The site on this Methanobrevibacter protein adenylyltransferase poses a mixed chemical problem. Aromatic and aliphatic side chains offer a greasy surface, but carboxylates flank it on both sides, so a binder has to cover the nonpolar patch while accommodating the surrounding charge.

The target sequence: MIHKTQLSKSKNSNKRKQIAIDFANSLNNPEIEKIILFGSVARGEDNKDSDIDILIVTFNVDDDLMIEDEIYGKTFDILLETGEYLSVKMIDSEHYKRHINFSFYKNIEKDGVLIG

The starting design, a 70-residue minibinder that meets the site with two helices: QEEEEEDEEDEEEDEEERRRRRRRRFFRRLKRRFYEYLEGVKKKGLRREEILAMARQLYRWLEEAERRFQ

The predicted pose of the binder on its target:
């Protein structure tokens, strides 16, 4: 129901989702378990001031400096090219599983969209 | 003798490649620090256009640094 009403409100809503999908597809690091789009863009409620909220779940945090360098190199370039701000959070799989009942992670389970 | 020359050339190319990888890693890390800085000022309430203007300034600095440290 919400998706039907959101399709007509902003022509840039699909652009932000596509930016998130393209970003996720550009990451080939085997330590990434999954990539989740969440927040207003995932709900179709975004506007020009919205961040593109992304959660990256990893198998191992020991190499996160290399993953972070790749991620933020790309998000910096996307900001320059499109004006869209990617807000990326990284968390390991065990932390995600242990905290699934916190409101933040419950909202991700409810409204998140798997994009990688 | 030819094998030794080929090995030497391959070793030189490997060292050049290693230097290029280190340089690429350094500048990716610098972009990360820029983005973390932008996140900090964004939390202080700067608008999207201000963030983008700062990103462009940081990018100009990055281009200048790459030119100087080749």
């Amino acid at each position: 129901m919400i998706h039907k009403t959101q399709l007509s409100k902003s022509k840039n809503s699909n652009k932000r989702k596509q930016i998130a999908i393209d970003f996720a597809n550009s990451l080939n690091n085997p330590e990434i378990e999954k990539i989740i789009l969440f927040g207003s863009v995932a709900r179709g409620e975004d506007n020009k001031d919205s961040d593109i909220d992304i959660l990256i779940v990893t198998f191992n945090v020991d190499d996160d400096l290399m993953i972070e360098d790749e991620i933020y190199g790309k998000t910096f370039d996307i900001l320059l090219e499109t004006g869209e701000y990617l807000s990326v959070k990284m968390i390991d799989s065990e932390h995600y599983k242990r905290h699934i009942n916190f409101s933040f992670y419950k909202n991700i389970e409810k409204d998140g969209v798997l994009i990688g | 003798q030819e094998e030794e020359e080929e090995d030497e050339e391959d070793e030189e190319e490997d060292e050049e490649e290693r230097r290029r990888r280190r340089r690429r890693r350094f500048f990716r890390r610098l972009k990360r620090r820029f983005y973390e800085y932008l996140e900090g000022v964004k939390k202080k309430g700067l608008r999207r256009e201000e963030i983008l203007a700062m990103a462009r300034q940081l990018y100009r600095w990055l281009e200048e640094a790459e030119r100087r440290f080749q």

All structures here are computed, and each outcome reflects how a model rates the variant's interface, with nothing measured. Every step alters the parent, the best design so far. Changed residues always belong to the binder, and the partners they touch belong to the target.

Q: What do R32P, L52I and R56K do? In the first helix, R32 forms salt bridges with the target's E68 and D69 and lies against Y72. In the second, L52 rests on L79 and R56 grazes L80.

A: The variant ranks far worse, and the model cannot place it reliably. Proline removes a charge and disrupts helical hydrogen bonding, making it the likeliest culprit, though the other changes may contribute.

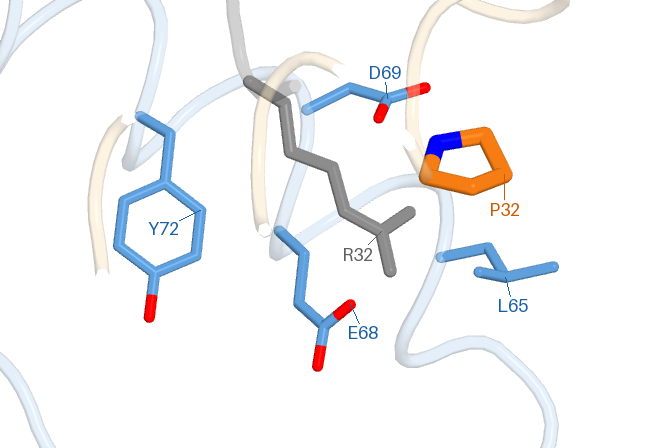
R32P overlaid on the parent's pose near target L65, E68, D69 and Y72, with the old side chain gray, the new one orange and target residues blue. Each close-up shows one of several predicted models, with close polar atoms joined by dashes; the discussion ignores those that don't recur across predictions.

Q: How does the design fare with R29D, K31M and A55Y? R29 pairs with the target's D69, K31 pairs with D77 and touches G73 and F76, and A55 sits against L79.

A: Computed binding falls steeply, with no dependable pose. Aspartate could repel D69, methionine cannot form a salt bridge, and tyrosine may be too large for alanine's place.

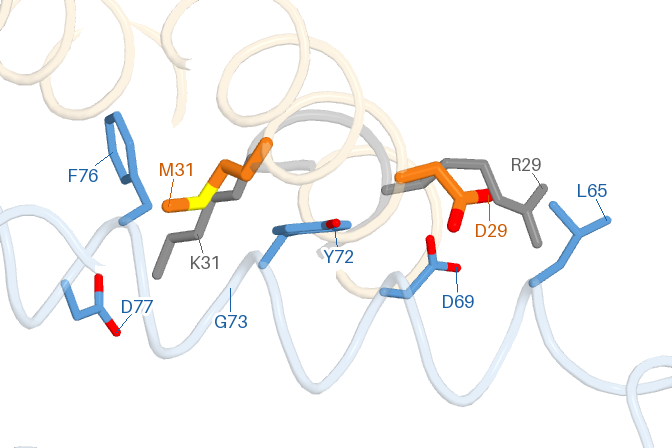
K31M and R29D overlaid on the parent's pose near target D69, G73, F76 and D77.

Q: What about Y35R, L52Y and R56K? Y35 nestles among the target's Y72, T75, F76, L79 and Y85 and hydrogen-bonds to the L86 backbone. L52 meets L79, and R56 skims L80.

A: This set ranks far worse too, and its placement is uncertain. A plausible cause is that arginine puts a charge into the largely nonpolar hollow that the ring filled.

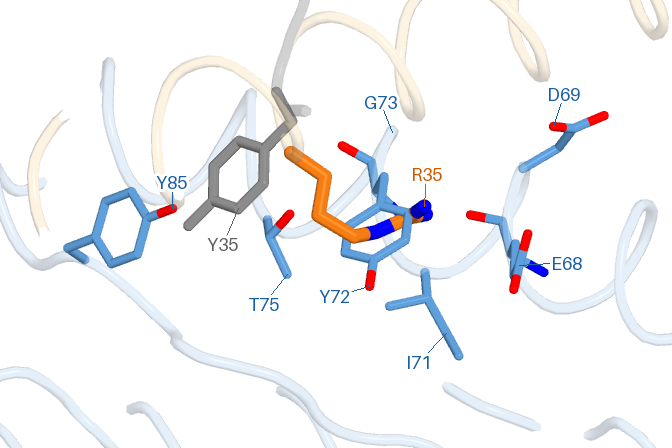
Y35R overlaid on the parent's pose near target Y72, T75 and Y85.

Q: What follows from E36K, E39D and K42R, all in the first helix? E36 lies near the target's like-charged E68, E39 brushes Y85, and K42 touches Y85 while pairing with D51.

A: Computed binding goes up, and this variant becomes the parent. K36 forms a salt bridge with E68 and leans on Y72, while D39 hydrogen-bonds to Y85. R42 keeps lysine's contacts and adds a hydrogen bond to the D49 backbone, as the binder's R48 gives up its bonds to D49 and D51. Turning repulsion into attraction probably helps, but the credit cannot be divided.

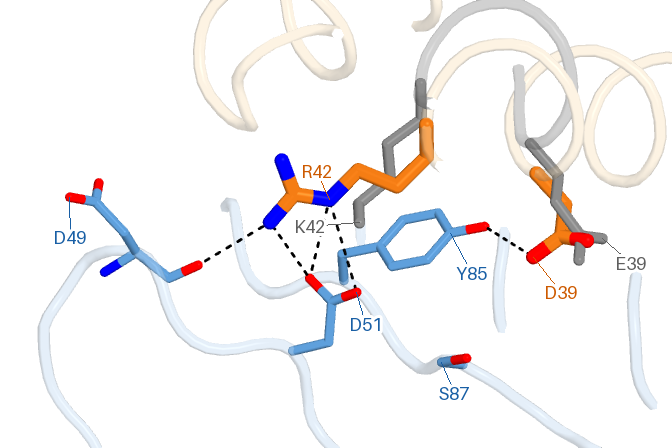
K42R and E39D with target D49, D51, Y85 and S87.

Q: How do R29K, I51F and R56V compare? In the new parent, R29 and R56 only skim the target's D69 and L80, respectively, while I51 lies against Y85.

A: They are predicted to destabilize the complex greatly. F51 still meets Y85 and V56 settles on L80, but K29 finds no lasting partner. The binder's K31 loses G73 and its F34 loses F76, so a shift of the first helix may be involved.

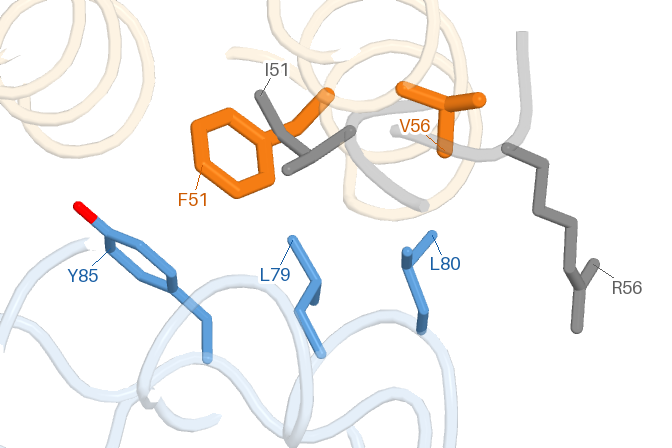
I51F and R56V with target L79, L80 and Y85.

Q: What happens with R42V, L52V and R56L? R42 engages the target's D49, D51 and Y85, L52 covers L79 and G83, and R56 is at the edge of L80.

A: The ranking drops sharply. V42 holds no stable contact, V52 keeps only L79, and L56 rests on L80. Although the binder's K43 takes over D51 and Y85, losing arginine's hold on the acidic loop is probably costly.

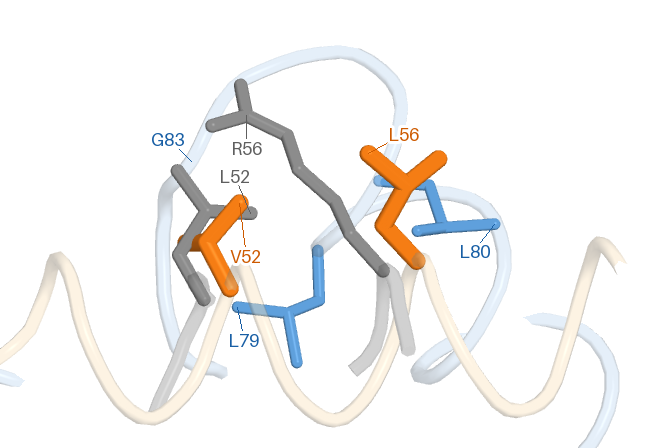
L52V and R56L with target L79, L80 and G83.

Q: What is the effect of R32K, R48K and A55G? R32 pairs with the target's D69 and touches E68 and Y72. Binder R48 pairs with E84, touches Y85 and bonds to the backbone of the target's K48, near the like-charged R16. A55 meets L79.

A: Computed binding is essentially unchanged, and the parent stays. K32 bridges to both E68 and D69, while the lysine at 48 keeps arginine's partners and adds D49 and S50. G55 loses L79, but the binder's I51 picks it up. Keeping the charges seems to preserve these interactions.

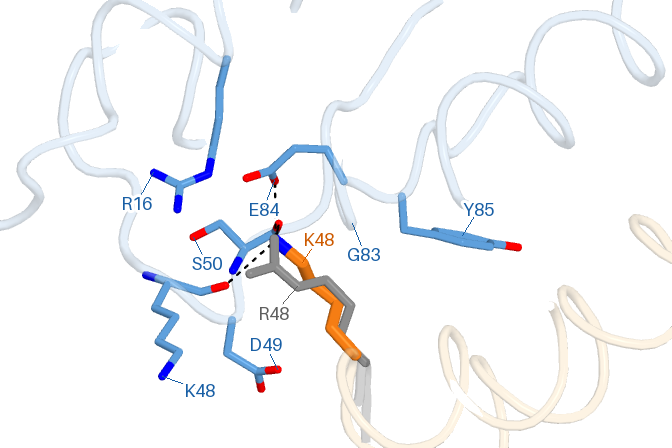
R48K with target R16, K48, D49, S50, G83, E84 and Y85.

Q: Where do R29E, K36R and L38M lead? R29 grazes the target's D69, K36 pairs with E68 beside Y72, and L38 touches F76.

A: The result ranks far below the parent. R36 retains lysine's contacts, M38 turns to Y85 in place of F76, and E29 has no regular partner. An acid near D69 may be unfavorable, but the contacts do not explain so large a drop.

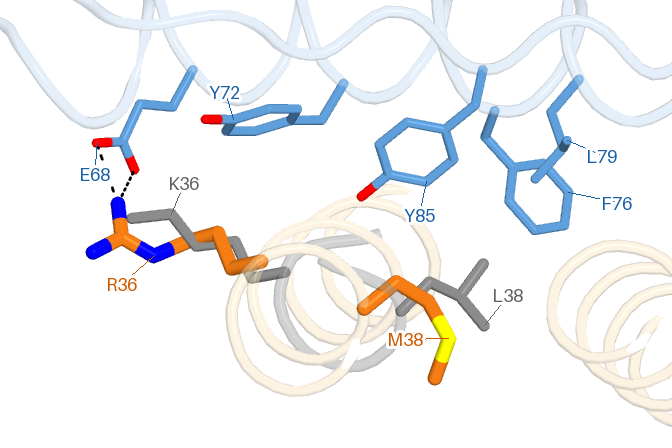
K36R and L38M with target E68, Y72, F76, L79 and Y85.

Q: What do R32T, Y35E and R42Y bring? R32 pairs with the target's D69, Y35 fills the hollow around Y72 and F76, and R42 pairs with D51.

A: Computed binding goes down heavily, and no trustworthy arrangement emerges. Two positive charges vanish and a carboxylate replaces the central ring, any of which could hurt against this acid-rimmed patch.

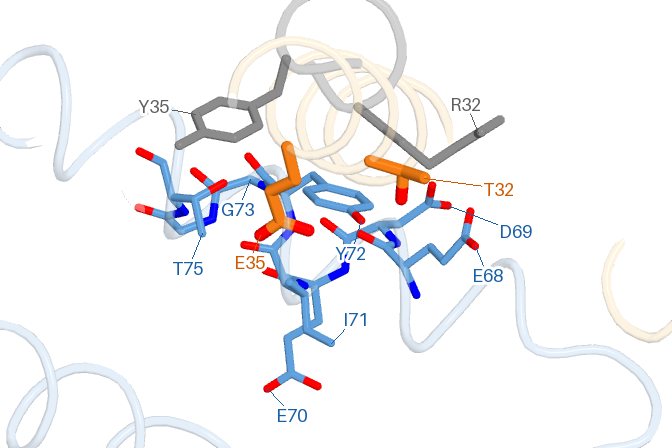
Y35E and R32T overlaid on the parent's pose near target E68, D69, Y72 and T75.

Q: How does the interface respond to K31T, R48K and L58H? K31 touches the target's G73 and F76 and pairs with D77. Binder R48 engages E84, Y85 and the target's K48 backbone, and L58 just reaches F76.

A: The changes are predicted to stabilize the complex, and all carry forward. T31 keeps only F76, which H58 and the binder's A55 now also contact. The lysine at 48 holds E84, leaves Y85 and adds D49 and the S50 backbone. Since R48K also appeared in a neutral step, the rearrangement around F76 may be what helps. The D77 salt bridge seems dispensable.

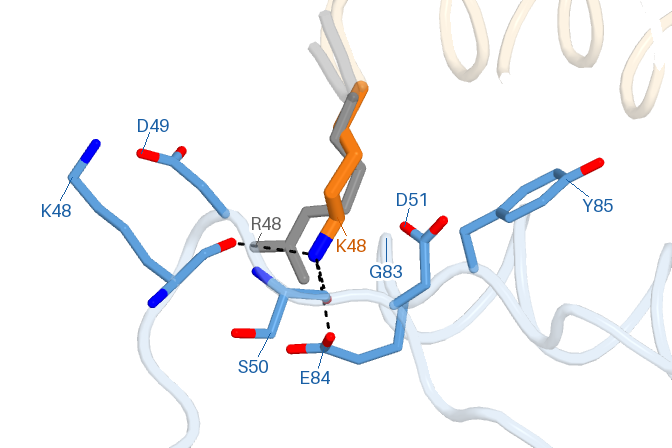
R48K with target K48, D49, S50, D51, G83, E84 and Y85.

Q: What comes of R28A and Y35W? R28 brushes the target's D69, while Y35 contacts Y72, T75, F76 and Y85 and bonds to the L86 backbone.

A: The variant ranks about level with the parent and is not kept. A28 sits against D69. W35 keeps the ring contacts and reaches L79 but lacks the hydrogen bond, suggesting that another large aromatic can serve here.

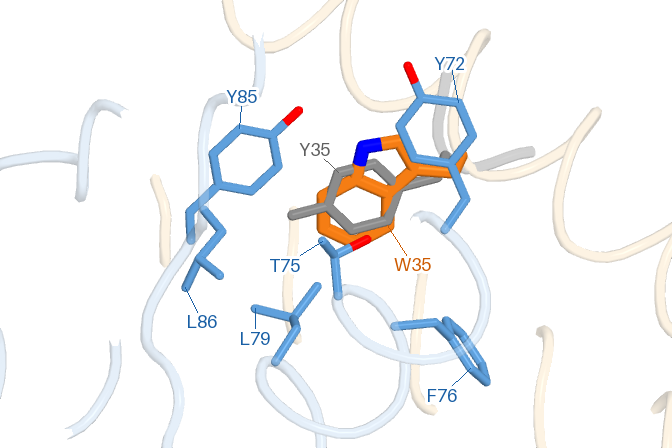
Y35W with target Y72, T75, F76, L79, Y85 and L86.

Q: And Y35V with L52N? Y35 occupies that same hollow, and L52 lies over the target's L79 and G83.

A: Predicted binding weakens greatly. V35 reaches only Y72 and F76, and N52 only G83. Both changes uncover nonpolar surface, the likely reason for the loss.

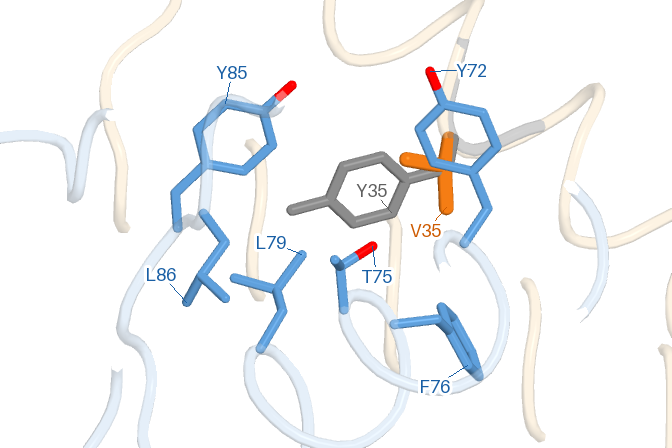
Y35V with target Y72, T75, F76, L79, Y85 and L86.

Q: How do R32N, K36N and A55M fare? R32 and K36 pair with the target's D69 and E68, respectively, and both touch Y72. A55 fits against F76 and L79.

A: They rank much worse, leaving the binding mode unresolved. Short, neutral asparagines cannot form those salt bridges, and methionine may crowd the space beside F76.

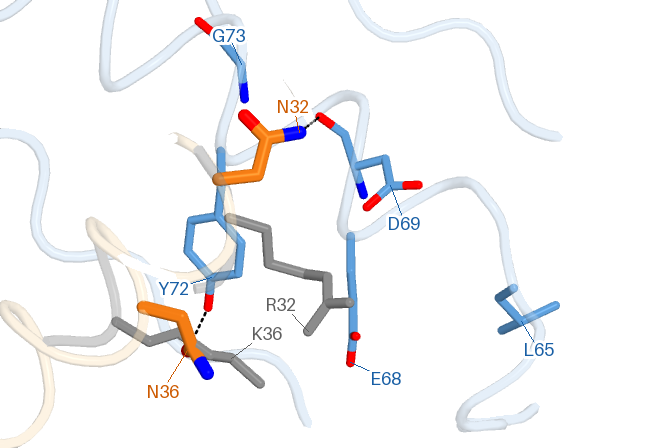
R32N and K36N with target L65, E68, D69, Y72 and G73.

Q: What results from R29N, R42K and K48R? R29 skims the target's D69, and R42 engages D49, D51 and Y85. Binder K48 pairs with E84, touches D49 and bonds to the backbone of target K48 and S50.

A: Computed binding goes down. N29 remains marginal, and K42 loses the D49 backbone bond. R48 bonds to the D49, S50 and G83 backbone but trades E84 for D51. Having both basic residues pair with D51 may be less useful than giving each its own acid.

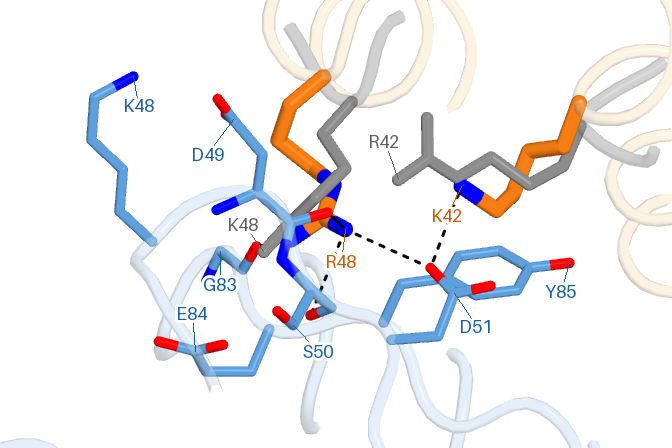
K48R and R42K with target K48, D49, S50, D51, G83, E84 and Y85.

Q: What about L38R, D39L and A55M? L38 rests on the target's Y85, D39 hydrogen-bonds to it, and A55 adjoins F76 and L79.

A: A large destabilization is predicted, and the model settles on no convincing pose. Arginine brings charge to a nonpolar contact, and leucine has no side-chain hydrogen bond to offer. Every enlargement of A55 so far has accompanied such a loss, hinting at limited room.

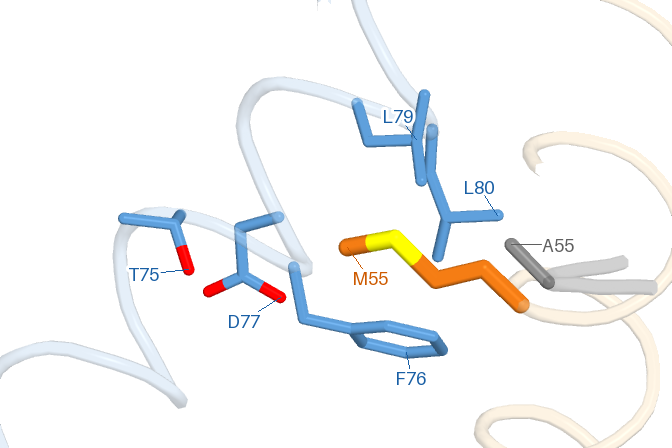
A55M overlaid on the parent's pose near target F76, L79 and L80.

Q: What do R28A and E66R do together? R28 grazes the target's D69, and E66, late in the second helix, has no lasting partner.

A: The pair ranks better and becomes the parent. A28 lies against D69, while R66 still makes no stable contact. Swapping an acid for a base might suit this acidic site from a distance, but the contacts leave the gain largely unexplained.

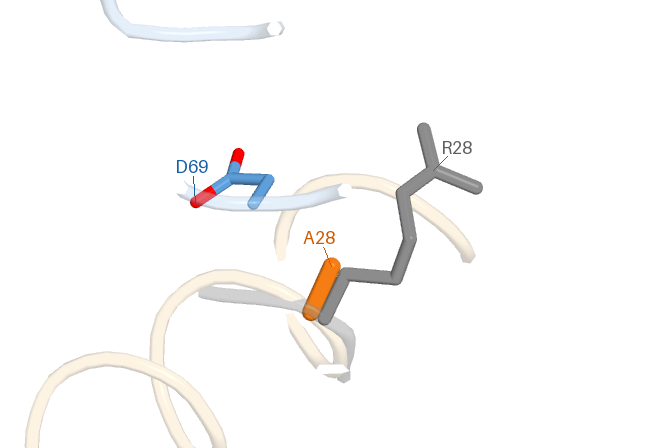
R28A with target D69.

Q: How do Y59K, A65L and R67A compare? Y59 lies across the target's F76 and L80, while A65 and R67 make no consistent contact.

A: Computed binding holds steady, so the parent remains. K59 touches the same residues, presumably through its hydrocarbon stem, and the other two positions stay free.

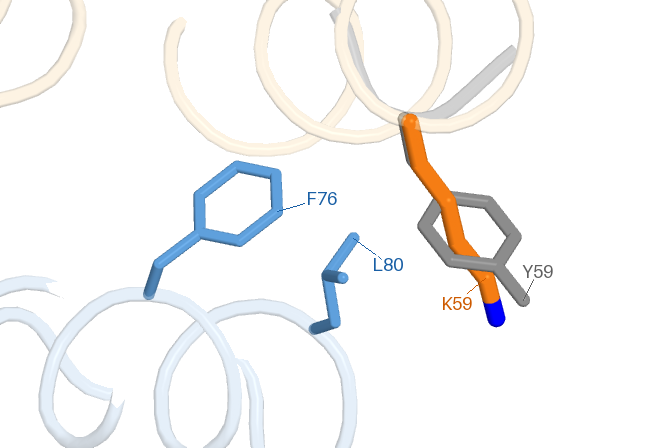
Y59K with target F76 and L80.

Q: What follows from K36M, D39G and L52Y? K36 pairs with the target's E68 and touches Y72, D39 hydrogen-bonds to Y85, and L52 meets L79.

A: This variant ranks worse and is dropped. M36 loses its partners, and G39 keeps only a backbone bond to Y85. Y52 spreads over L79, L80 and G83, but the added coverage apparently does not offset the lost polar contacts.

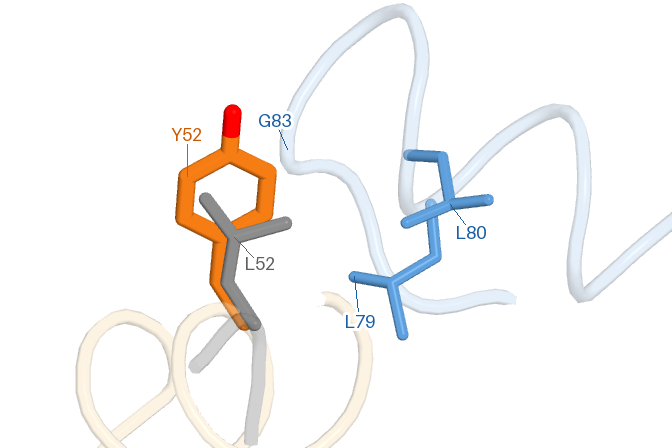
L52Y with target L79, L80 and G83.

The best design overall carries R28A, K31T, E36K, E39D, K42R, R48K, L58H and E66R. It ranks far better than the start, and its interface is predicted with confidence.

Its sequence: QEEEEEDEEDEEEDEEERRRRRRRRFFARLTRRFYKYLDGVRKKGLRKEEILAMARQHYRWLEEARRRFQ

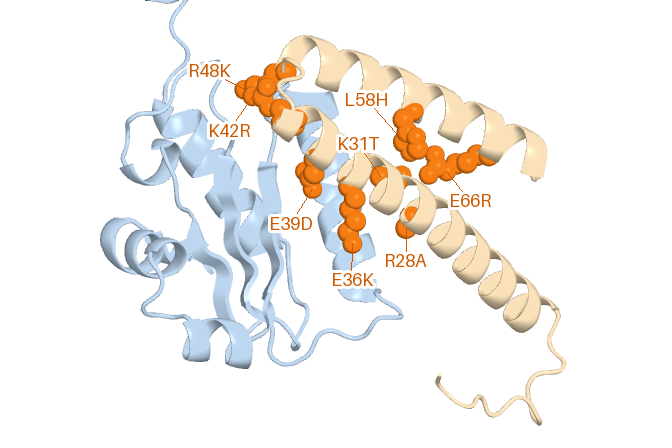
The final complex, with the target pale blue, the binder pale orange and side chains that differ from the start as orange spheres.

The predictions favor a large aromatic, tyrosine or tryptophan, at binder position 35, among the target's Y72, T75, F76 and Y85. Around it, binder T31, F34, H58 and Y59 cover F76, while L38 and I51 meet Y85, which D39 hydrogen-bonds. Leucine at 52 and a small residue at 55 suit the surface by the target's L79.

For the acidic rim, the predictions favor long, positive side chains: arginine or lysine at binder position 32 for the target's D69, lysine at 36 for E68, arginine at 42 for D51, and lysine at 48 for E84.

Because changes came in groups, the warnings are inferences. Avoid proline at 32, small or charged residues at 35, bulk at 55, and loss of the positive charge at 32, 36 or 42. Be wary also of replacing binder R29, L52 or R56, since every variant that did so ranks worse, even though the two arginines make little contact with the target in the best design.